# A helical minibinder at the proline loop of an S4 domain

A proline, held in a short loop between two strands, is the landmark of this site on an RNA-binding S4 domain-containing protein from the FCB group of bacteria. Beside it lies a helix that carries an exposed arginine and ends in a glycine-rich turn. Every structure and effect described here is computed, and none has been confirmed by experiment.

Target: MRIDLFLKVSGLLKTRSIASRAIGSGAVKLNGVRAKASASVEAGSVIELVIPDGTELTLKVLVVPENTNVSRKDRKSLYSVLSREE

Starting binder, 67 residues: MKKRIKKKLKKLFKKYGLEKAFKKMIKLYEEYGSPEGFEYFKSYLYDISKEARKELDEILEELKKEQ

Predicted starting complex, target first:
């Protein structure tokens, strides 16, 4: 799954457009390296994300869903938060 | 980026309680040189206030002219 789509379906960012801008700005690292627009994620991937309010998250991908129909209750089960810096 | 523009951006973000977001935006800009960060952080400001959007757009137009 593309990283921008994962960020949207996991509920970390509101829209795929916002996720794409986050990647383009350098606010997203995948496995310690600045994420590319074409990047895909898999289980075990480590994502570092700067949210627009300035919060920094480091998270581990646990599950990559096969489609975009993820219930609100299941969204947070797709990843675990390794650290949060406000 | 010129000091004057950076000070204007800092004042604007601080006015809306987003000084931490400003610091991250500037760090990303200095590290990667990408103007995409302004669009990313702008989207959050835009959700807060139409006035903040207008103020930010004016500063970014000034920055664009000096590039």

The proline is target P52, and the neighbouring helix carries target I18, R21 and A22. The binder meets this surface with its helices 2 and 3. Changes always refer to the binder, and each candidate is compared with the incumbent, the best design up to that point.

## The tyrosines of the binding face

The first candidate is Y32R/E39A. Binder Y32, in helix 2, rests against target G26 and R34, while E39, in helix 3, only grazes target R21. The pair is predicted to diminish binding. The new arginine touches target S25 and brings its positive charge near target R34, so repulsion is a plausible cause. The binder also loses hydrogen bonds from K20 to target E86 and from S34 to target G24.

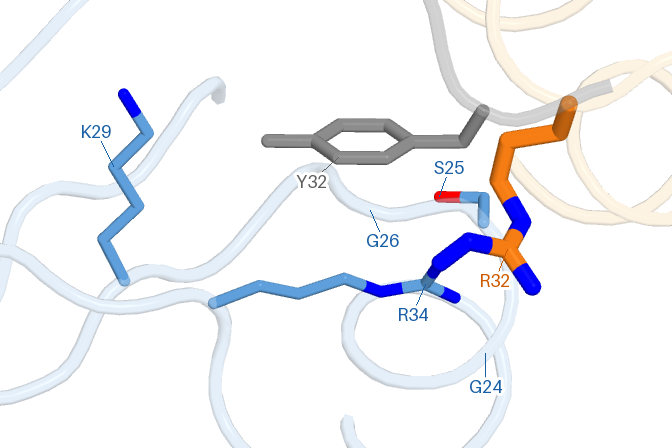
Y32R near target G26 and R34, with the old side chain in gray, the new one in orange and target residues in blue. In every panel, a dashed line is a polar contact in that particular model; some don't hold up in repeat predictions, and the text doesn't count them.

Y40W/Y44Q alters helix 3. Binder Y40 nestles among target I18, R21, A22, A27 and P52 and hydrogen-bonds to the backbone of target V50, while Y44 covers target P52 and D53. The modelled interaction gets weaker. Tryptophan keeps the V50 bond and reaches target L13 and S25 too, and glutamine keeps its predecessor's partners. However, binder S34 and E36 lose their hold on target G24, suggesting that the larger ring may shift its neighbours.

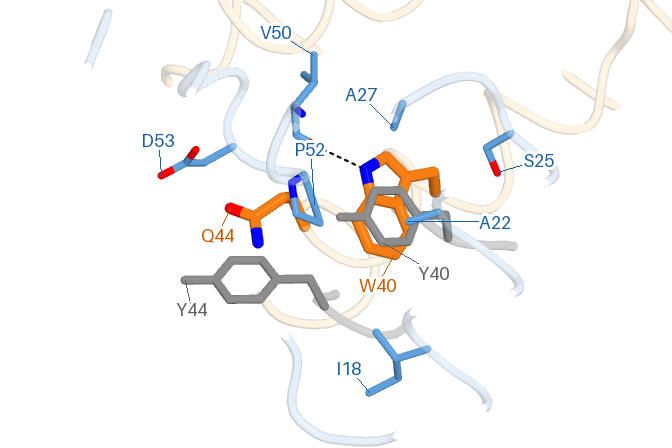
Y40W/Y44Q with target I18, A22, V50, P52 and D53.

## Helix 2 and the proline loop

In A21F/D47A, binder A21 of helix 2 sits against target D53, and D47 of helix 3 has only a faint contact with target K14. The result is a large predicted loss, with no reliable placement of the binder. There are thus no new contacts to read, but a phenyl ring may not fit where a methyl group meets the loop.

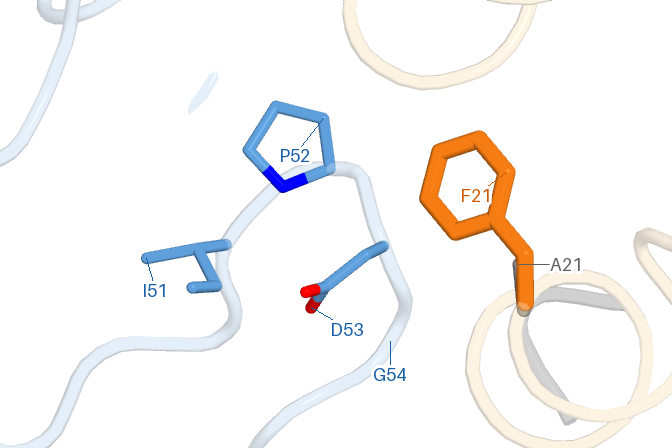
A21F beside target P52, D53 and G54.

Next comes K20R/Y44V. Binder K20, in helix 2, touches target E86 and hydrogen-bonds to its backbone, and Y44 lies over target P52 and D53. Predicted binding is essentially unchanged, so the incumbent stays. Arginine contacts target G54 and E86, valine just brushes P52, and binder K24 gains a hydrogen bond to the backbone of target G54. That bond may offset the loss of the ring.

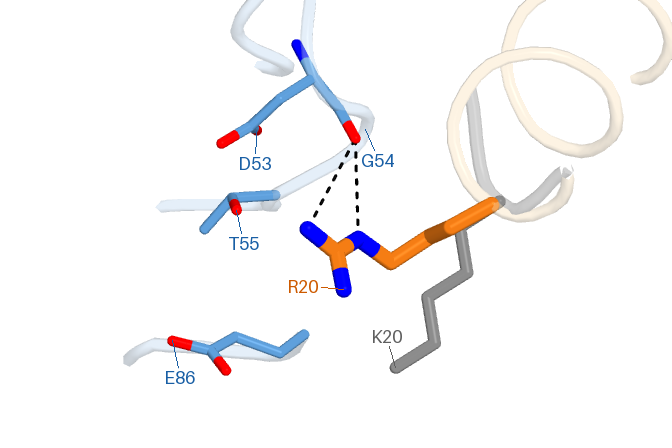
K20R with target G54, T55 and E86.

L28I/E39Y changes binder L28, which lies against target G26 and A27 from helix 2, along with E39 at the fringe of target R21. This candidate brings a predicted loss. Both new residues keep the old partners, yet binder S34 and E36 again lose contact with target G24. Isoleucine branches close to the backbone and might seat the helix differently, though the contacts do not single out either change.

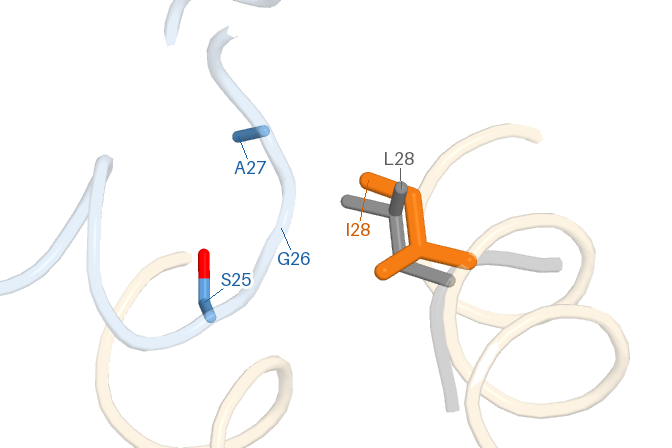
L28I against target S25, G26 and A27.

A21Y/Y32S replaces the binder alanine next to target D53 and the tyrosine on target G26 and R34. The modelled interaction gets much weaker, and the binder's position becomes uncertain. As with phenylalanine, crowding at position 21 is a reasonable guess, but serine also removes a broad surface at position 32.

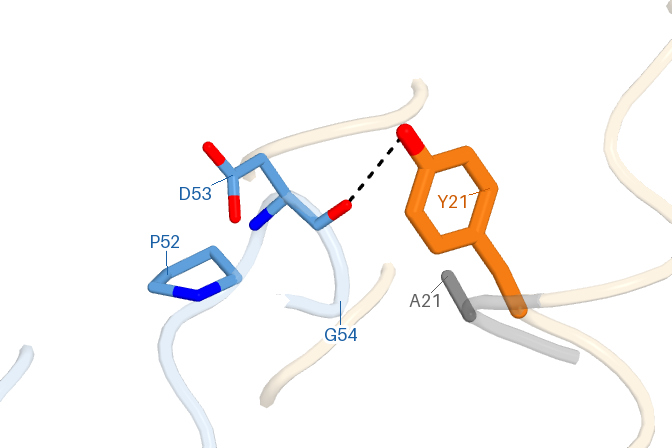
A21Y beside target P52, D53 and G54.

With F41Y/I59V, attention moves to binder F41, which contacts target V50 and P52 from helix 3. I59, in helix 4, has no lasting contact with the target. These changes are predicted to diminish binding sharply, leaving no trustworthy complex. A hydroxyl buried among nonpolar groups without a partner is costly, which could be the trouble at position 41. Shortening residue 59 could also loosen the binder's own fold.

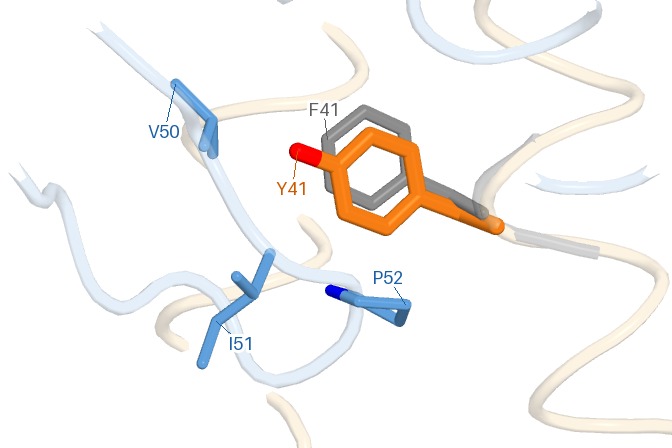
F41Y with target V50, I51 and P52.

## The pocket and the adjoining strands

S34A/Y40F removes two hydroxyls. Binder S34, in the loop before helix 3, hydrogen-bonds to the backbone of target G24, and Y40 does the same with target V50 from inside its pocket. A predicted loss follows. Phenylalanine still fills the pocket, adding contacts with target L13 and I51, while alanine only skims target G24, S25 and R34. Both hydrogen bonds are gone, and the extra nonpolar contact apparently does not repay them.

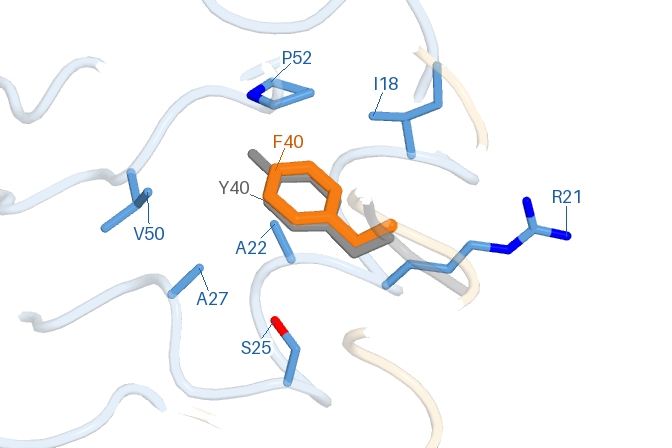
Y40F among target I18, R21, A22, A27, V50 and P52.

K24L/Y40I pairs the pocket position with one in helix 2. Binder K24 stretches across target V50, G54 and E56, forming a salt bridge with the last, and Y40 holds its bond to target V50. Predicted binding falls steeply, and no dependable arrangement emerges. Leucine cannot form a salt bridge, and isoleucine has neither a ring nor a hydrogen-bond donor in its side chain, so either change could be responsible.

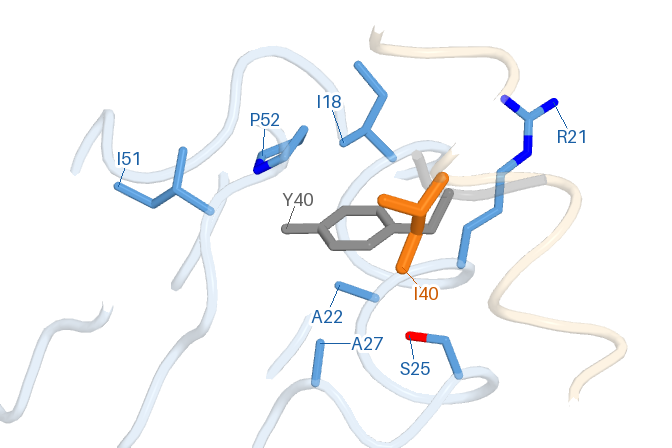
Y40I, laid onto the earlier design's pose, among target I18, R21, A22 and P52.

In K20G/L28V, the binder residues replaced are the lysine bonded to target E86 and the leucine on target G26 and A27. The predicted loss is large, and the model cannot settle on a complex. Both side chains shrink, and glycine and valine favor helices less than the residues they replace, so helix 2 may suffer in both shape and contact.

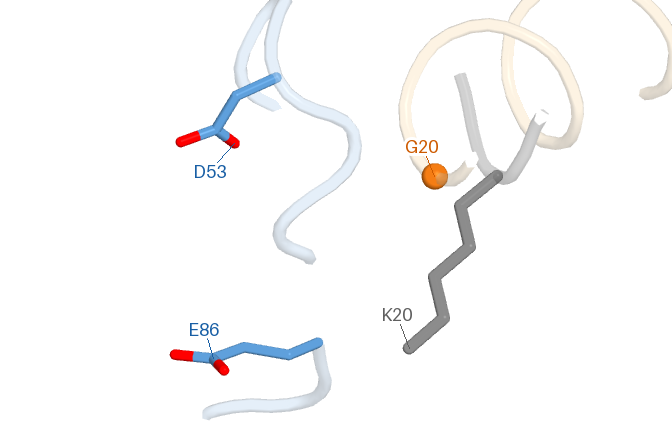
K20G near target D53 and E86.

L18F/K24G also falls within helix 2, where binder L18 lightly touches target D53 and K24 pairs with target E56. The modelled interaction weakens greatly, with no convincing docked structure. Glycine, like leucine before it, removes the lysine's reach and charge, which may matter in both candidates. The bulkier residue 18 remains another possible cause.

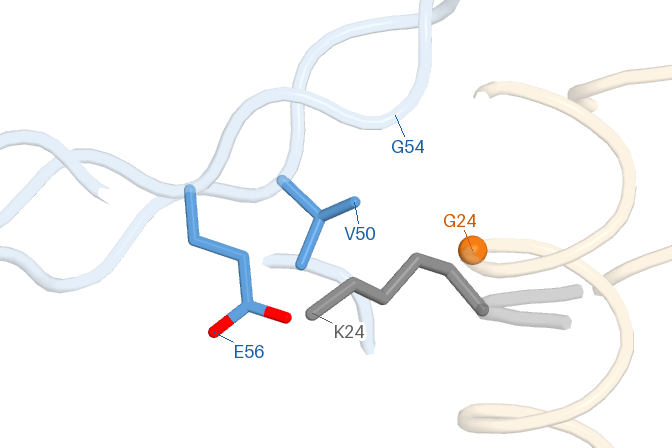
K24G with target V50, G54 and E56.

## The margins of helix 3

G37A/D47T involves two marginal contacts, binder G37 with target S25 and binder D47 with target K14. The pair is predicted to boost binding and becomes the incumbent. Alanine still only grazes S25, and threonine makes no persistent contact, so the interface offers little explanation. Alanine favors a helix more than glycine does and may steady the start of helix 3.

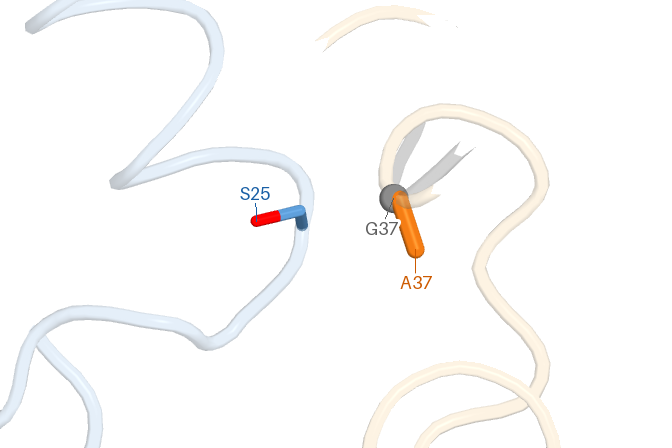
G37A beside target S25.

On this background, Y40F/S43A changes the binder tyrosine bonded to target V50 and a serine that just reaches target I18. The modelled interaction gets weaker. Phenylalanine stays in the pocket without the hydrogen bond, and alanine brushes target R21. Both candidates containing Y40F show a predicted loss, which points toward the missing hydroxyl.

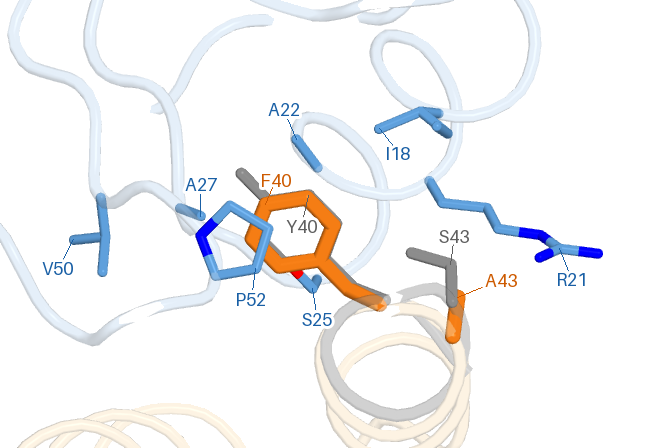
Y40F/S43A with target I18, R21, A22, V50 and P52.

S43A/Y46E takes the same serine, at the edge of target I18, together with binder Y46, which has no sustained target contact. The outcome is a predicted gain, and both changes are carried forward. Alanine lightly touches target R21 and glutamate stays clear of the target, so the contacts do not account for the gain. The result does strengthen the suspicion that Y40F caused the preceding loss.

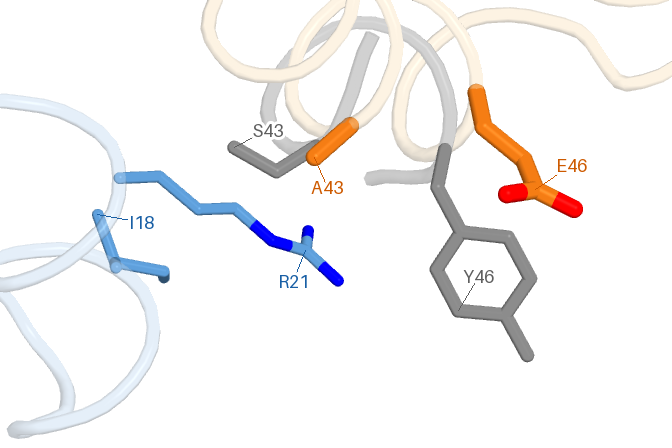
S43A/Y46E near target I18 and R21.

## Between the proline and the arginine

K3L/Y44V combines binder K3, in helix 1 and out of contact, with Y44, still spread over target P52 and D53. The modelled interaction gets stronger, making this the incumbent. Leucine stays off the target and valine rests on P52. Binder A21 now forms a backbone-to-backbone hydrogen bond with target D53, K24 bonds to the backbone of target G54, and the backbone of E36 bonds to target S25. In exchange, K24 loses its salt bridge and K20 its hydrogen bond to target E86.

The smaller residue 44 may let helix 2 settle against the loop, since the G54 bond appears in both Y44V candidates. The earlier one shows no predicted gain, however, so valine cannot take sole credit.

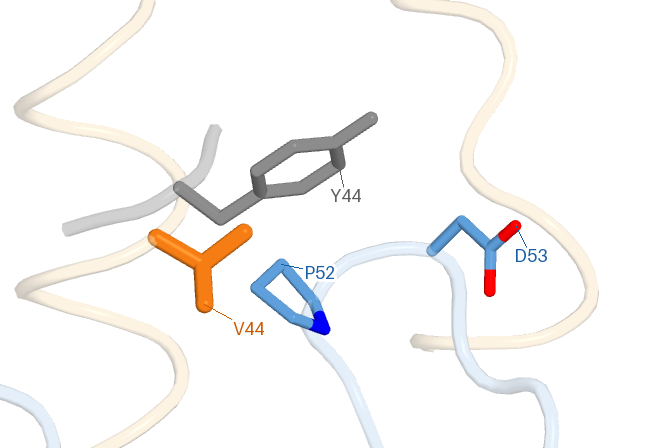
Y44V with target P52 and D53.

K20L/A43V comes next. Binder K20 now touches target G54 and E86 and hydrogen-bonds to target T55, while A43 skims target I18 and R21. The modelled interaction holds about level, and neither change is kept. Leucine retains the G54 and E86 contacts, and valine meets I18 and R21 more fully. The T55 bond and binder A21's bond to D53 vanish, but so does an unfavorable approach of binder R53 to target R21, so the effects may cancel.

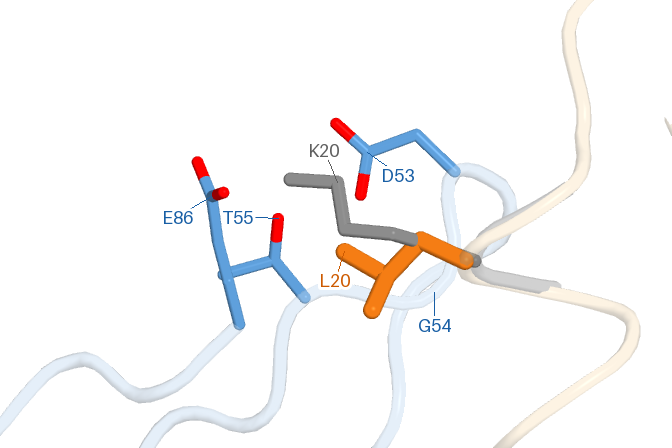
K20L with target G54, T55 and E86.

In E39Q/Y40W, binder E39 starts from a salt bridge with target R21, and Y40 from its pocket, bonded to target S25 and V50. The changes are predicted to diminish binding severely, and the binder has no reliable position. Glutamine gives up the charge pairing, and tryptophan may strain the pocket. Their shares cannot be separated.

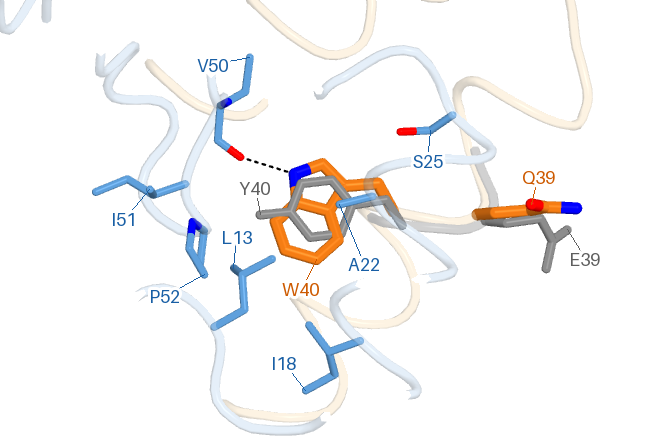
Y40W/E39Q with target L13, I18, A22, V50 and P52.

## The interface as a whole

The best design carries K3L/G37A/S43A/Y44V/Y46E/D47T. It has a confidently modelled interface and is predicted to bind far better than the start.

Final binder: MKLRIKKKLKKLFKKYGLEKAFKKMIKLYEEYGSPEAFEYFKAVLETISKEARKELDEILEELKKEQ

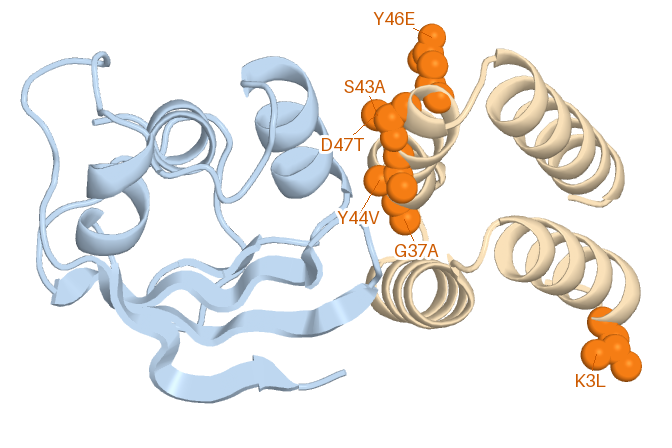
The final complex, with the target in pale blue, the binder in pale orange and side chains that differ from the start as orange spheres.

Because every candidate carries two changes, preferences at single positions are inferences. The predictions favor a tyrosine at binder position 40, filling the pocket by target I18, R21, A22 and A27 and hydrogen-bonding to the V50 backbone. Every candidate with phenylalanine, tryptophan or isoleucine there shows a predicted loss. Near target P52, they favor phenylalanine at binder position 41 and accept a compact valine at 44.

Along helix 2, the predictions favor a small residue at 21 beside target D53, a lysine at 24 reaching target V50 and G54, and leucine at 28 and tyrosine at 32 over the turn at target G26. Binder position 20 tolerates several long side chains. In helix 3, they favor a glutamate at 39 facing target R21, with alanines at 37 and 43.

The things to avoid, on these predictions, are aromatic bulk at binder position 21, an added hydroxyl at 41, glycine at 20 or 24, and a positive charge facing target R34.